Substitutions in a minibinder directed at a stress-response A/B barrel protein

The target is a stress-response A/B barrel domain-containing protein from Porphyromonas, and the sequence used may represent a single domain of it.

Target sequence: MALKHYVLFGFQTEISEEKKRGLLKDIQKDFHNLPEQIVELQDLRIEININPNEQYDFILIATVADLSALSIYAKHEAHQILVQKYIKPYCSLRACVDTQE

The binding site spans strands, helices and loops of the target. The strands supply residues including H5, F9, F11 and the run of S92, L93 and R94. The helices supply L70, Y73, A74, H79, V83 and I87, while Q12, T13, E14, Q55, K88 and C91 lie in loops.

The binder is an 86-residue miniprotein that meets this site with its second and third helices and its C-terminal loop.

Starting binder sequence: SNGLSSSEQYRLELAIARRLVREFLRVLRAAIAAAGGSEEERARVQRLIARLNRTVYRAARAFENPELKKILNVILQMLFDMQEYY

Here is the predicted structure of the unmutated complex.
């Protein structure tokens, strides 16, 4: 049984389309490495929004065992480094849902 | 833009911005009051923050006046920072 953690993010409104593309490439690369660094994180995928009518730019999809494992992942140093590098400086919109099989 | 002069557009945007600032201050006061409170109280405030975050985001994208956009973007970043991370 696994918990899916979905987070939609939107970039700050003044960021250019070219800058967004560069950020998305780097975000996807760096976040996809997290499962190798965080034992409680079973999988992590970044998927990019292609619909220009939607205001979110990408979705983070994390797979963990349960809410306790989610908390450990969330507080983990490797995750927090990426939050400080990519999320806090560049994002201004967030929505989240947690689901279980 | 349909039927609105530049000064009419500015007045509309200013009215909306003032309303959003008032809503932000109300949500901020609720967040302070909920600090250290029950999980249910904090969750309710988090939903208010998220709803206002989406509303301010749409306004900041739609506004034409650069000074008013700046004000909204400040509020927007504060609302984003008030949400739990992941």
């Amino acid at each position: 049984m696994a918990l899916k953690h979905y987070v939609l993010f939107g970039f700050q409104t003044e960021i250019s389309e070219e800058k967004k593309r560069g950020l998305l490439k780097d975000i996807q690369k760096d976040f996809h490495n997290l499962p190798e660094q965080i034992v409680e994180l079973q999988d992590l995928r970044i998927e990019i929004n292609i619909n220009p009518n939607e205001q979110y730019d990408f979705i983070l999809i994390a797979t963990v065992a349960d809410l306790s494992a989610l908390s450990i992942y969330a507080k983990h140093e490797a995750h927090q480094i990426l939050v400080q590098k990519y999320i806090k400086p560049y994002c201004s919109l967030r929505a989240c849902v947690d689901t279980q099989e | 833009s349909n039927g609105l002069s530049s000064s009419e557009q500015y007045r509309l945007e200013l009215a909306i911005a003032r309303r959003l600032v008032r809503e932000f201050l109300r949500v901020l006061r609720a967040a302070i009051a909920a600090a250290g409170g029950s999980e249910e109280e904090r969750a309710r405030v988090q939903r208010l923050i998220a709803r206002l975050n989406r509303t301010v985001y749409r306004a900041a994208r739609a506004f034409e006046n650069p000074e008013l956009k700046k004000i909204l973007n400040v509020i927007l970043q504060m609302l984003f920072d008030m949400q739990e991370y992941y």

All structures and outcomes described here are computed at a predicted interface, and none is measured. Each design makes one substitution in the best binder so far, termed the parent sequence, and is compared with it.

The first design substitutes E to P at position 84, and predicted binding to the target is improved. E84, in the binder's C-terminal loop, has no stable contact, whereas P84 forms a backbone hydrogen bond with target R94. Proline restricts backbone rotation and may hold the loop in a shape suited to this bond. The design becomes the parent sequence.

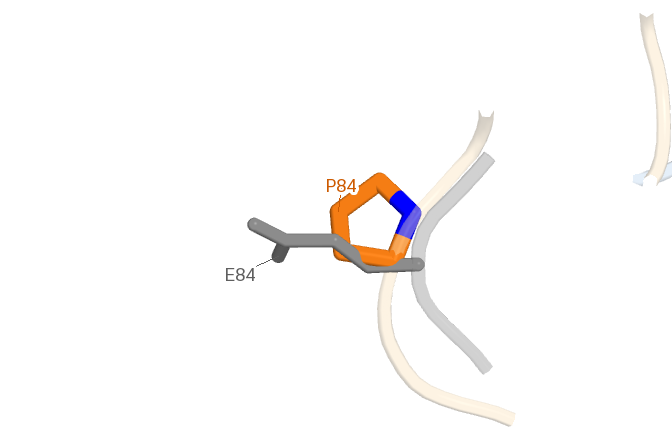
E to P at binder position 84, with the old side chain in gray and the new in orange; target residues, blue in the close-ups, are too distant to be drawn here. The close-ups each come from a single predicted structure, whose polar contacts are dashed; a bond that most other predictions lack is treated as absent in the text.

The model suggests that F to N at position 80 severely hinders recognition of the target. F80 projects from the third helix against target F9, I87, C91, S92, L93 and R94. With asparagine, no reliable bound arrangement is found, probably because a small polar amide cannot replace a broad ring on this largely nonpolar patch. The parent sequence is retained.

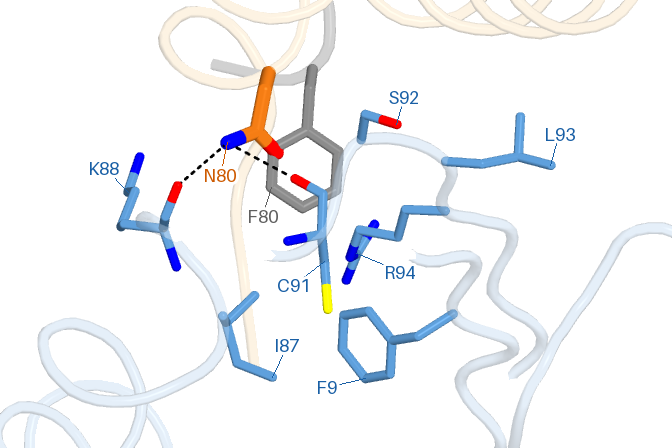
F to N at binder position 80, with target F9, I87, C91 and S92 to R94.

The variant with L to E at position 48 is expected to gain affinity. Neither residue makes a persistent target contact from this point in the second helix, although binder P84 now also rests against target R94. The contacts offer no direct explanation for the gain. E48 joins P84 in the parent sequence.

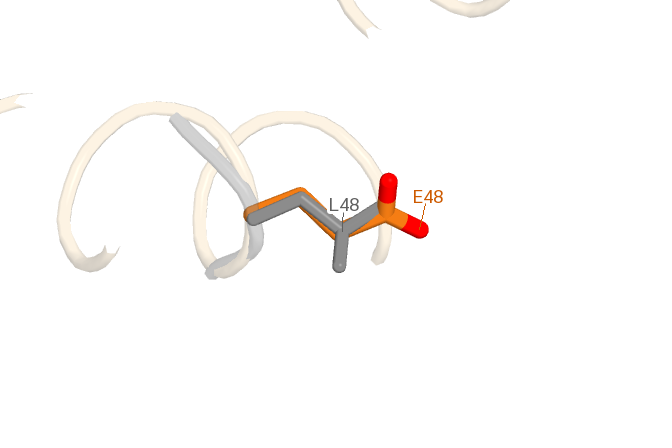
L to E at binder position 48, with no target residue near enough to be drawn.

In this model, N to H at position 53 leaves the binder much worse at binding. N53, in the second helix, hydrogen bonds to the backbone of target S92 and R94 and lies against L93. The histidine variant cannot be placed on the target with confidence. An amide can both donate to and accept from an exposed strand edge, and the bulkier imidazole presumably cannot match that geometry. N53 is kept.

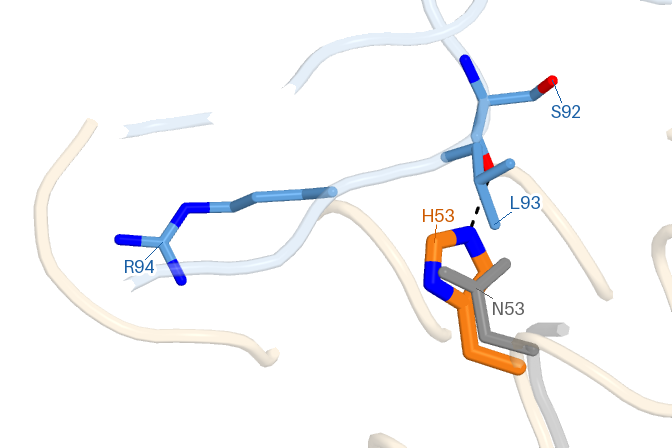
N to H at binder position 53, with target S92, L93 and R94.

Substituting R to Q at position 58 strengthens predicted binding. R58, also in the second helix, only grazes target Q55, whereas Q58 hydrogen bonds to it. The shorter, neutral amide seems the better partner for that glutamine, even though binder Y57 loses its packing against target F11. Q58 is carried forward with P84 and E48.

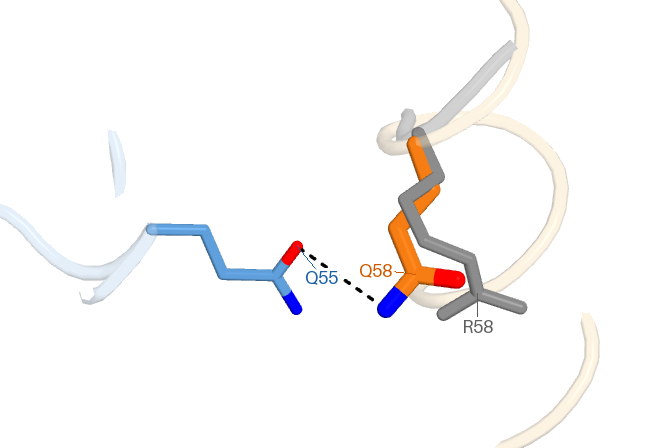
R to Q at binder position 58, with target Q55.

The design with Y to Q at position 86 is predicted to be a far worse binder. The terminal Y86 lies against target H5, L70 and A74 and makes a backbone hydrogen bond with R94. Glutamine merely brushes H5, A74, R94 and other nearby target residues, suggesting that a flexible polar chain cannot settle where the ring sits. The substitution is discarded.

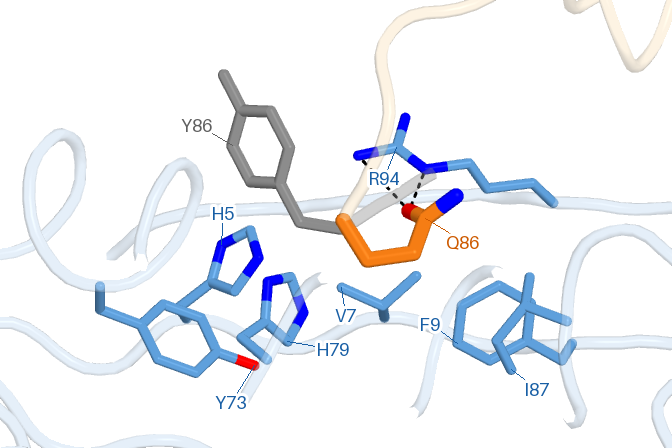
Y to Q at binder position 86, with target H5, Y73, H79 and R94 among the residues shown.

Computed binding under P to V at position 84 is greatly impaired. Valine retains neither proline's backbone bond to target R94 nor its packing there. Binder Y85 also parts from target V83 and I87, and Y86 loses its own bond to R94. Since valine is similarly small and nonpolar, the loss points to proline's constraint on the loop. P84 remains.

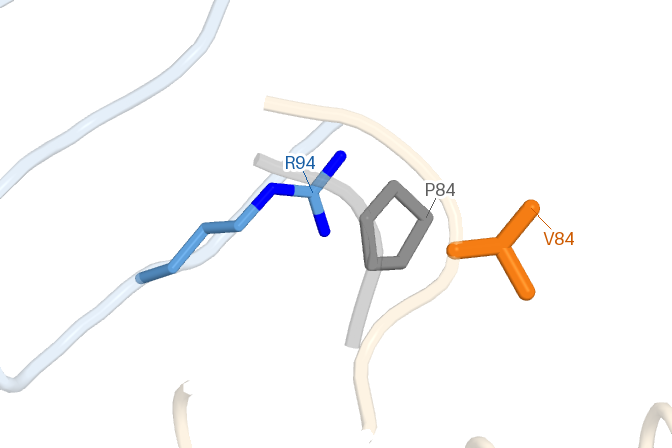
P to V at binder position 84, with target R94.

The prediction for F to V at position 80 is that it strongly hinders recognition. Of the target residues that phenylalanine covers, valine reaches only S92. Binder R54 leaves target L93, and binder Q77 loses its hydrogen bonds to target Q12 and C91. Hydrophobicity without reach appears insufficient, and the parent sequence stands.

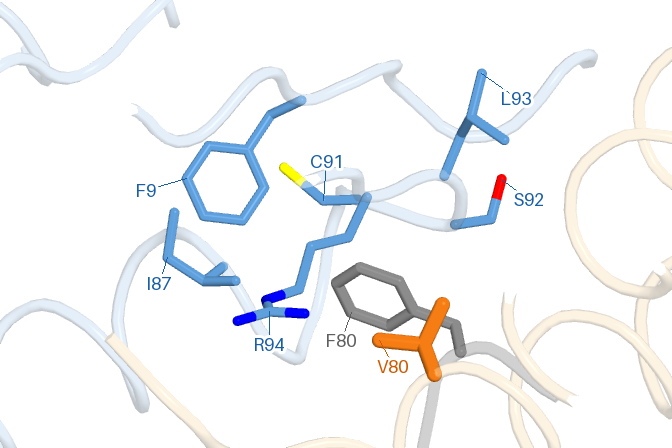
F to V at binder position 80, with target F9, I87, C91 and S92 to R94.

The variant with F to M at position 80 is expected to lose affinity, though less severely. Methionine preserves contact with target C91 through R94 but misses F9 and I87. Binder D81 gains a salt bridge with target K88 and binder Q83 meets R94, while P84 loses its packing and Y86 its backbone bond to that arginine. The long chain seems to replace the ring only in part, and F80 is kept.

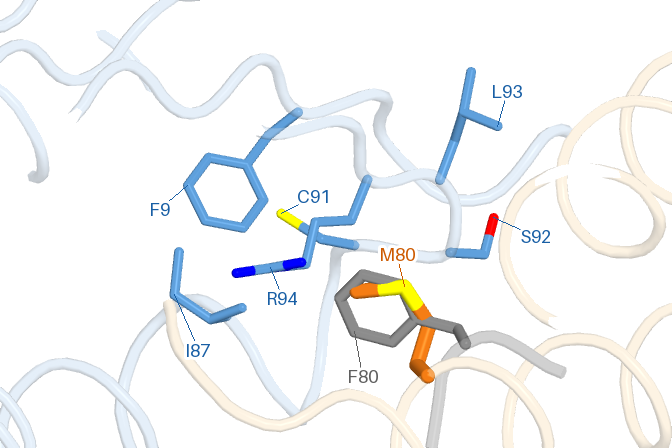
F to M at binder position 80, with target F9, I87, C91 and S92 to R94.

As modelled, P to H at position 84 leaves the binder far worse at binding. Histidine keeps the backbone bond to target R94 but not the packing. Binder Y86 gains a backbone bond to target H5, while Y85 loses target V83. The bond to R94 alone therefore seems not to account for proline's advantage. The design is not adopted.

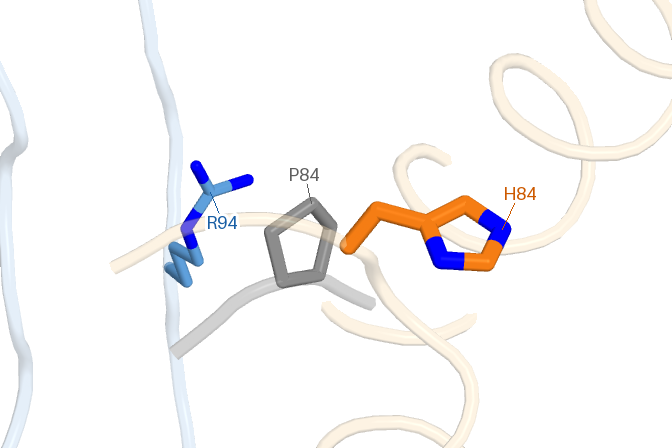
P to H at binder position 84, with target R94.

Substituting Y to H at position 57 greatly weakens predicted binding. From the second helix, Y57 hydrogen bonds to the backbone of target F11 and lies against T13, Q55 and L93. Histidine still contacts target T13 and L93 and adds S92, but it bonds to Q55 in place of F11, and binder R61 loses target T13. The smaller ring probably falls short of the backbone that tyrosine's hydroxyl can reach. Y57 is retained.

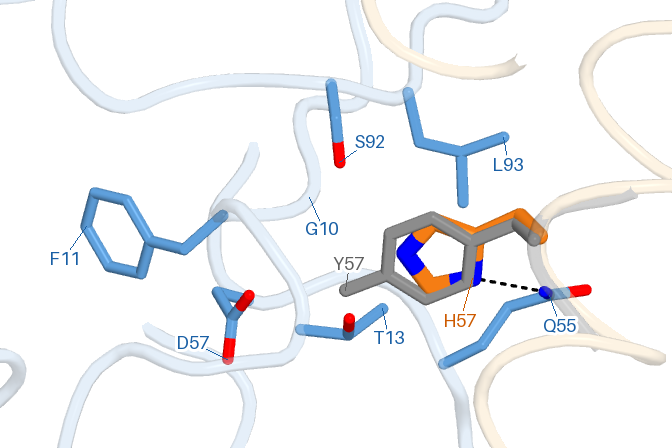
Y to H at binder position 57, with target F11, T13, Q55 and L93 among the residues shown.

With Y to M at position 86, the model gives a much worse binder. Methionine meets target H5 and A74 but lacks the contact with L70 and the backbone bond to R94, and binder Y85 separates from target I87. A flexible nonpolar chain apparently fills this site less well than tyrosine, which stays in place.

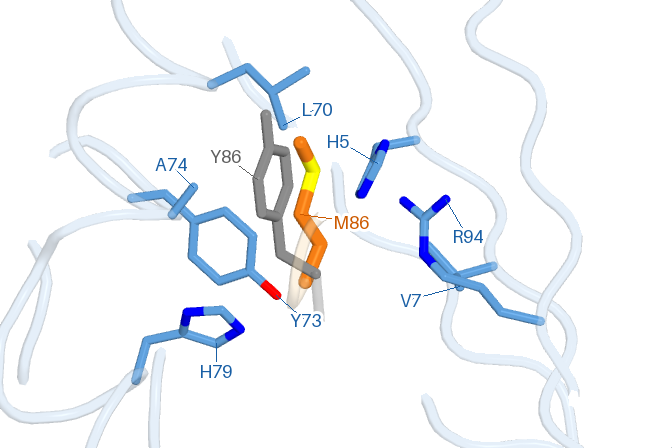
Y to M at binder position 86, with target H5, L70, A74 and R94 among the residues shown.

Predicted binding under Y to I at position 86 is severely impaired. Isoleucine exchanges tyrosine's partners for target V83 and K88, while binder P84 loses its packing on target R94 and Y85 its packing on target I87. The short, branched side chain seems to let the terminus shift to another surface. The parent sequence is unchanged.

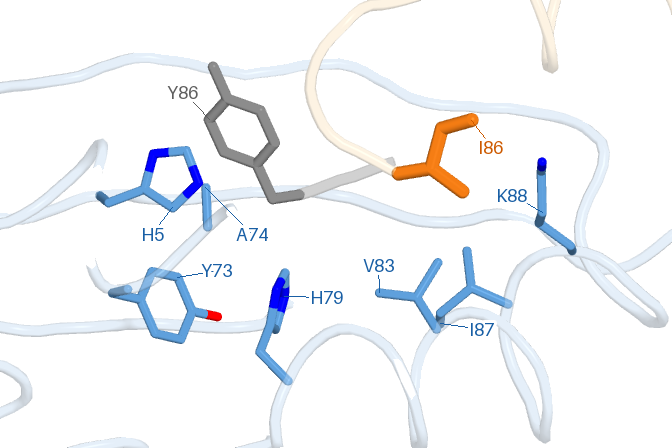
Y to I at binder position 86, with target H5, A74, V83 and K88 among the residues shown.

The model suggests that P to E at position 84, which restores the starting residue, greatly hinders recognition. Glutamate again makes no lasting contact, despite its charge complementing that of target R94. Binder Y85 loses target V83 and Y86 its bond to R94, although Q77 gains a bond to the backbone of target K88. The result again suggests that loop shape matters, and proline is kept.

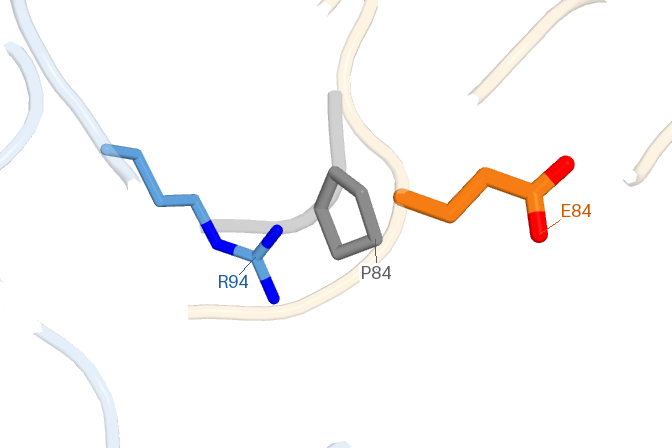
P to E at binder position 84, with target R94.

The variant with L to E at position 76 is expected to lose much affinity. L76, in the third helix, rests on target S92, and glutamate keeps this contact while adding a hydrogen bond. The second helix, however, rearranges its contacts: N53 loses its bond to target R94, R54 leaves L93, Y57 trades T13 for G10, and R61 bonds to the backbone of target F11. A carboxylate here may disturb the neighbouring interface by more than its bond repays. L76 is retained.

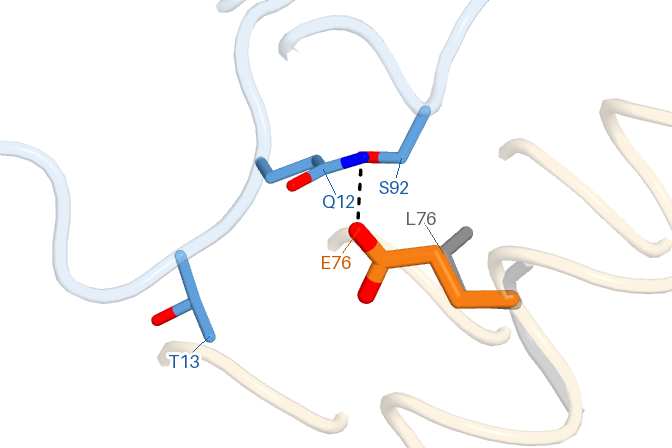
L to E at binder position 76, with target Q12, T13 and S92.

In this model, Q to N at position 83 leaves the binder much worse at binding. Binder Q83, in the C-terminal loop, scarcely reaches target R94, whereas asparagine sits against it. However, P84 loses both its bond and its packing with R94, and Q77 loses its bond to target C91. The shorter amide may reshape the loop at proline's expense, and it is not carried forward.

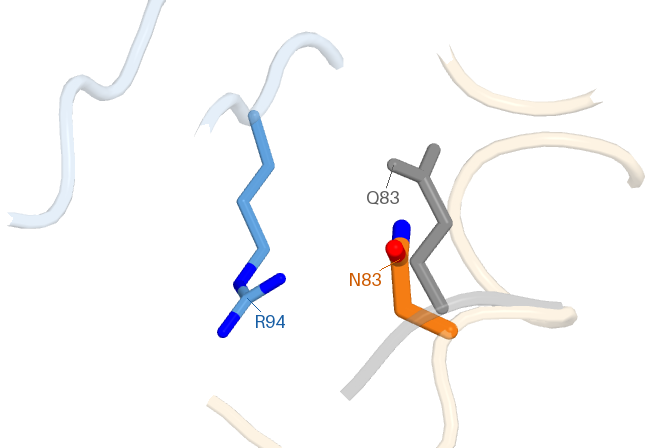
Q to N at binder position 83, with target R94.

Substituting F to L at position 80 sharply weakens computed binding. Leucine retains only target C91 and R94. As with valine, binder R54 and Q77 lose their contacts with target L93, Q12 and C91, although Y86 gains a backbone bond to target H79. No replacement tried reaches target F9 and I87, which suggests a need for the ring's size and shape. F80 stays.

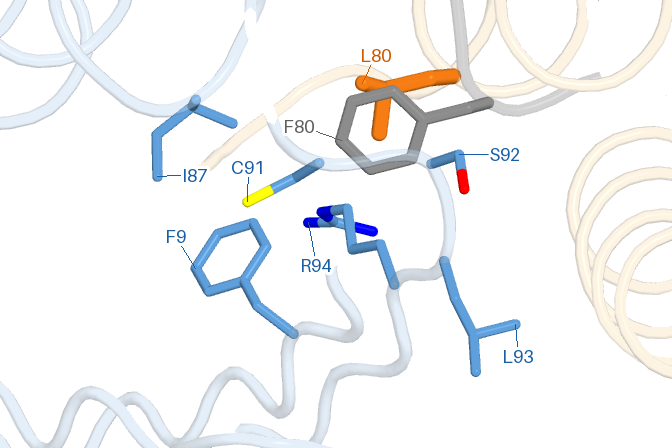
F to L at binder position 80, with target F9, I87, C91 and S92 to R94.

The design with Q to R at position 77 is predicted to be a far worse binder. From the third helix, Q77 hydrogen bonds to target Q12 and the backbone of C91. Arginine bonds instead to the backbone of target K88, and binder L76 loses target S92. The longer, charged side chain probably overshoots the partners that glutamine bridges. The parent sequence is retained.

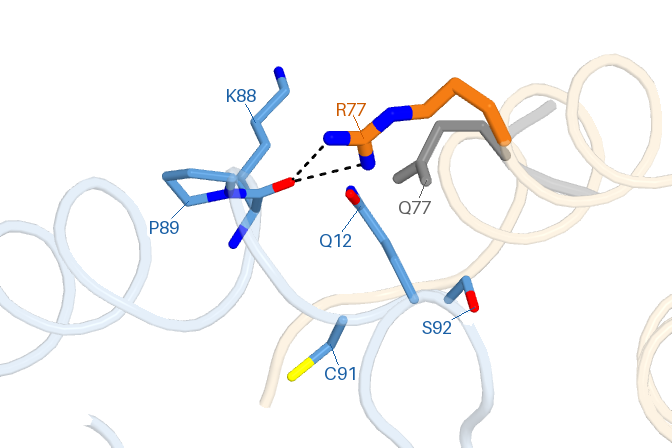
Q to R at binder position 77, with target Q12, K88, C91 and S92 among the residues shown.

The best design overall combines E to P at position 84, L to E at position 48 and R to Q at position 58. It is predicted to bind far better than the starting sequence, and its interface is modelled with confidence.

Final binder sequence: SNGLSSSEQYRLELAIARRLVREFLRVLRAAIAAAGGSEEERARVQREIARLNRTVYQAARAFENPELKKILNVILQMLFDMQPYY

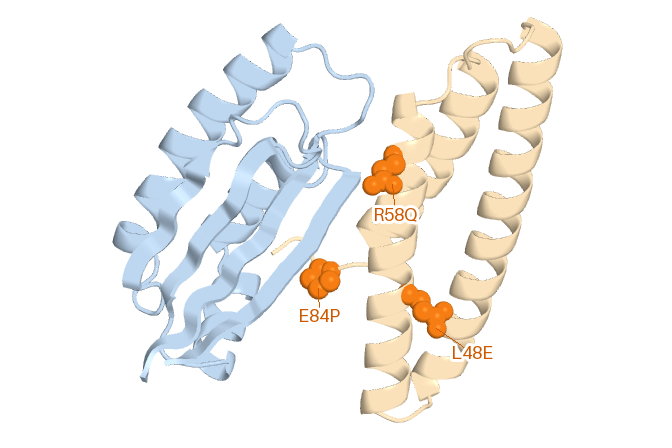
The final complex, with the target in pale blue, the binder in pale orange and side chains that differ from the start as orange spheres.

Against this target, the predictions favor aromatic side chains at three binder positions: phenylalanine at 80 to span target F9, I87 and C91 through R94, tyrosine at 57 to reach the backbone of target F11, and tyrosine at 86 against target H5, L70 and A74. They favor neutral amides of matched length for hydrogen bonding, with binder N53 at the backbone of target S92 and R94, Q77 between target Q12 and C91, and Q58 beside target Q55. In the binder's terminal loop, proline is preferred at 84, apparently to position Y85 and Y86, as is glutamine at 83. Leucine is preferred at 76 and, for reasons that remain unclear, glutamate at 48. The predictions disfavor smaller or nonaromatic replacements for the rings, histidine at 53, the charged residues tried at 76 and 77, and substitutions that gain a local contact while displacing established ones nearby.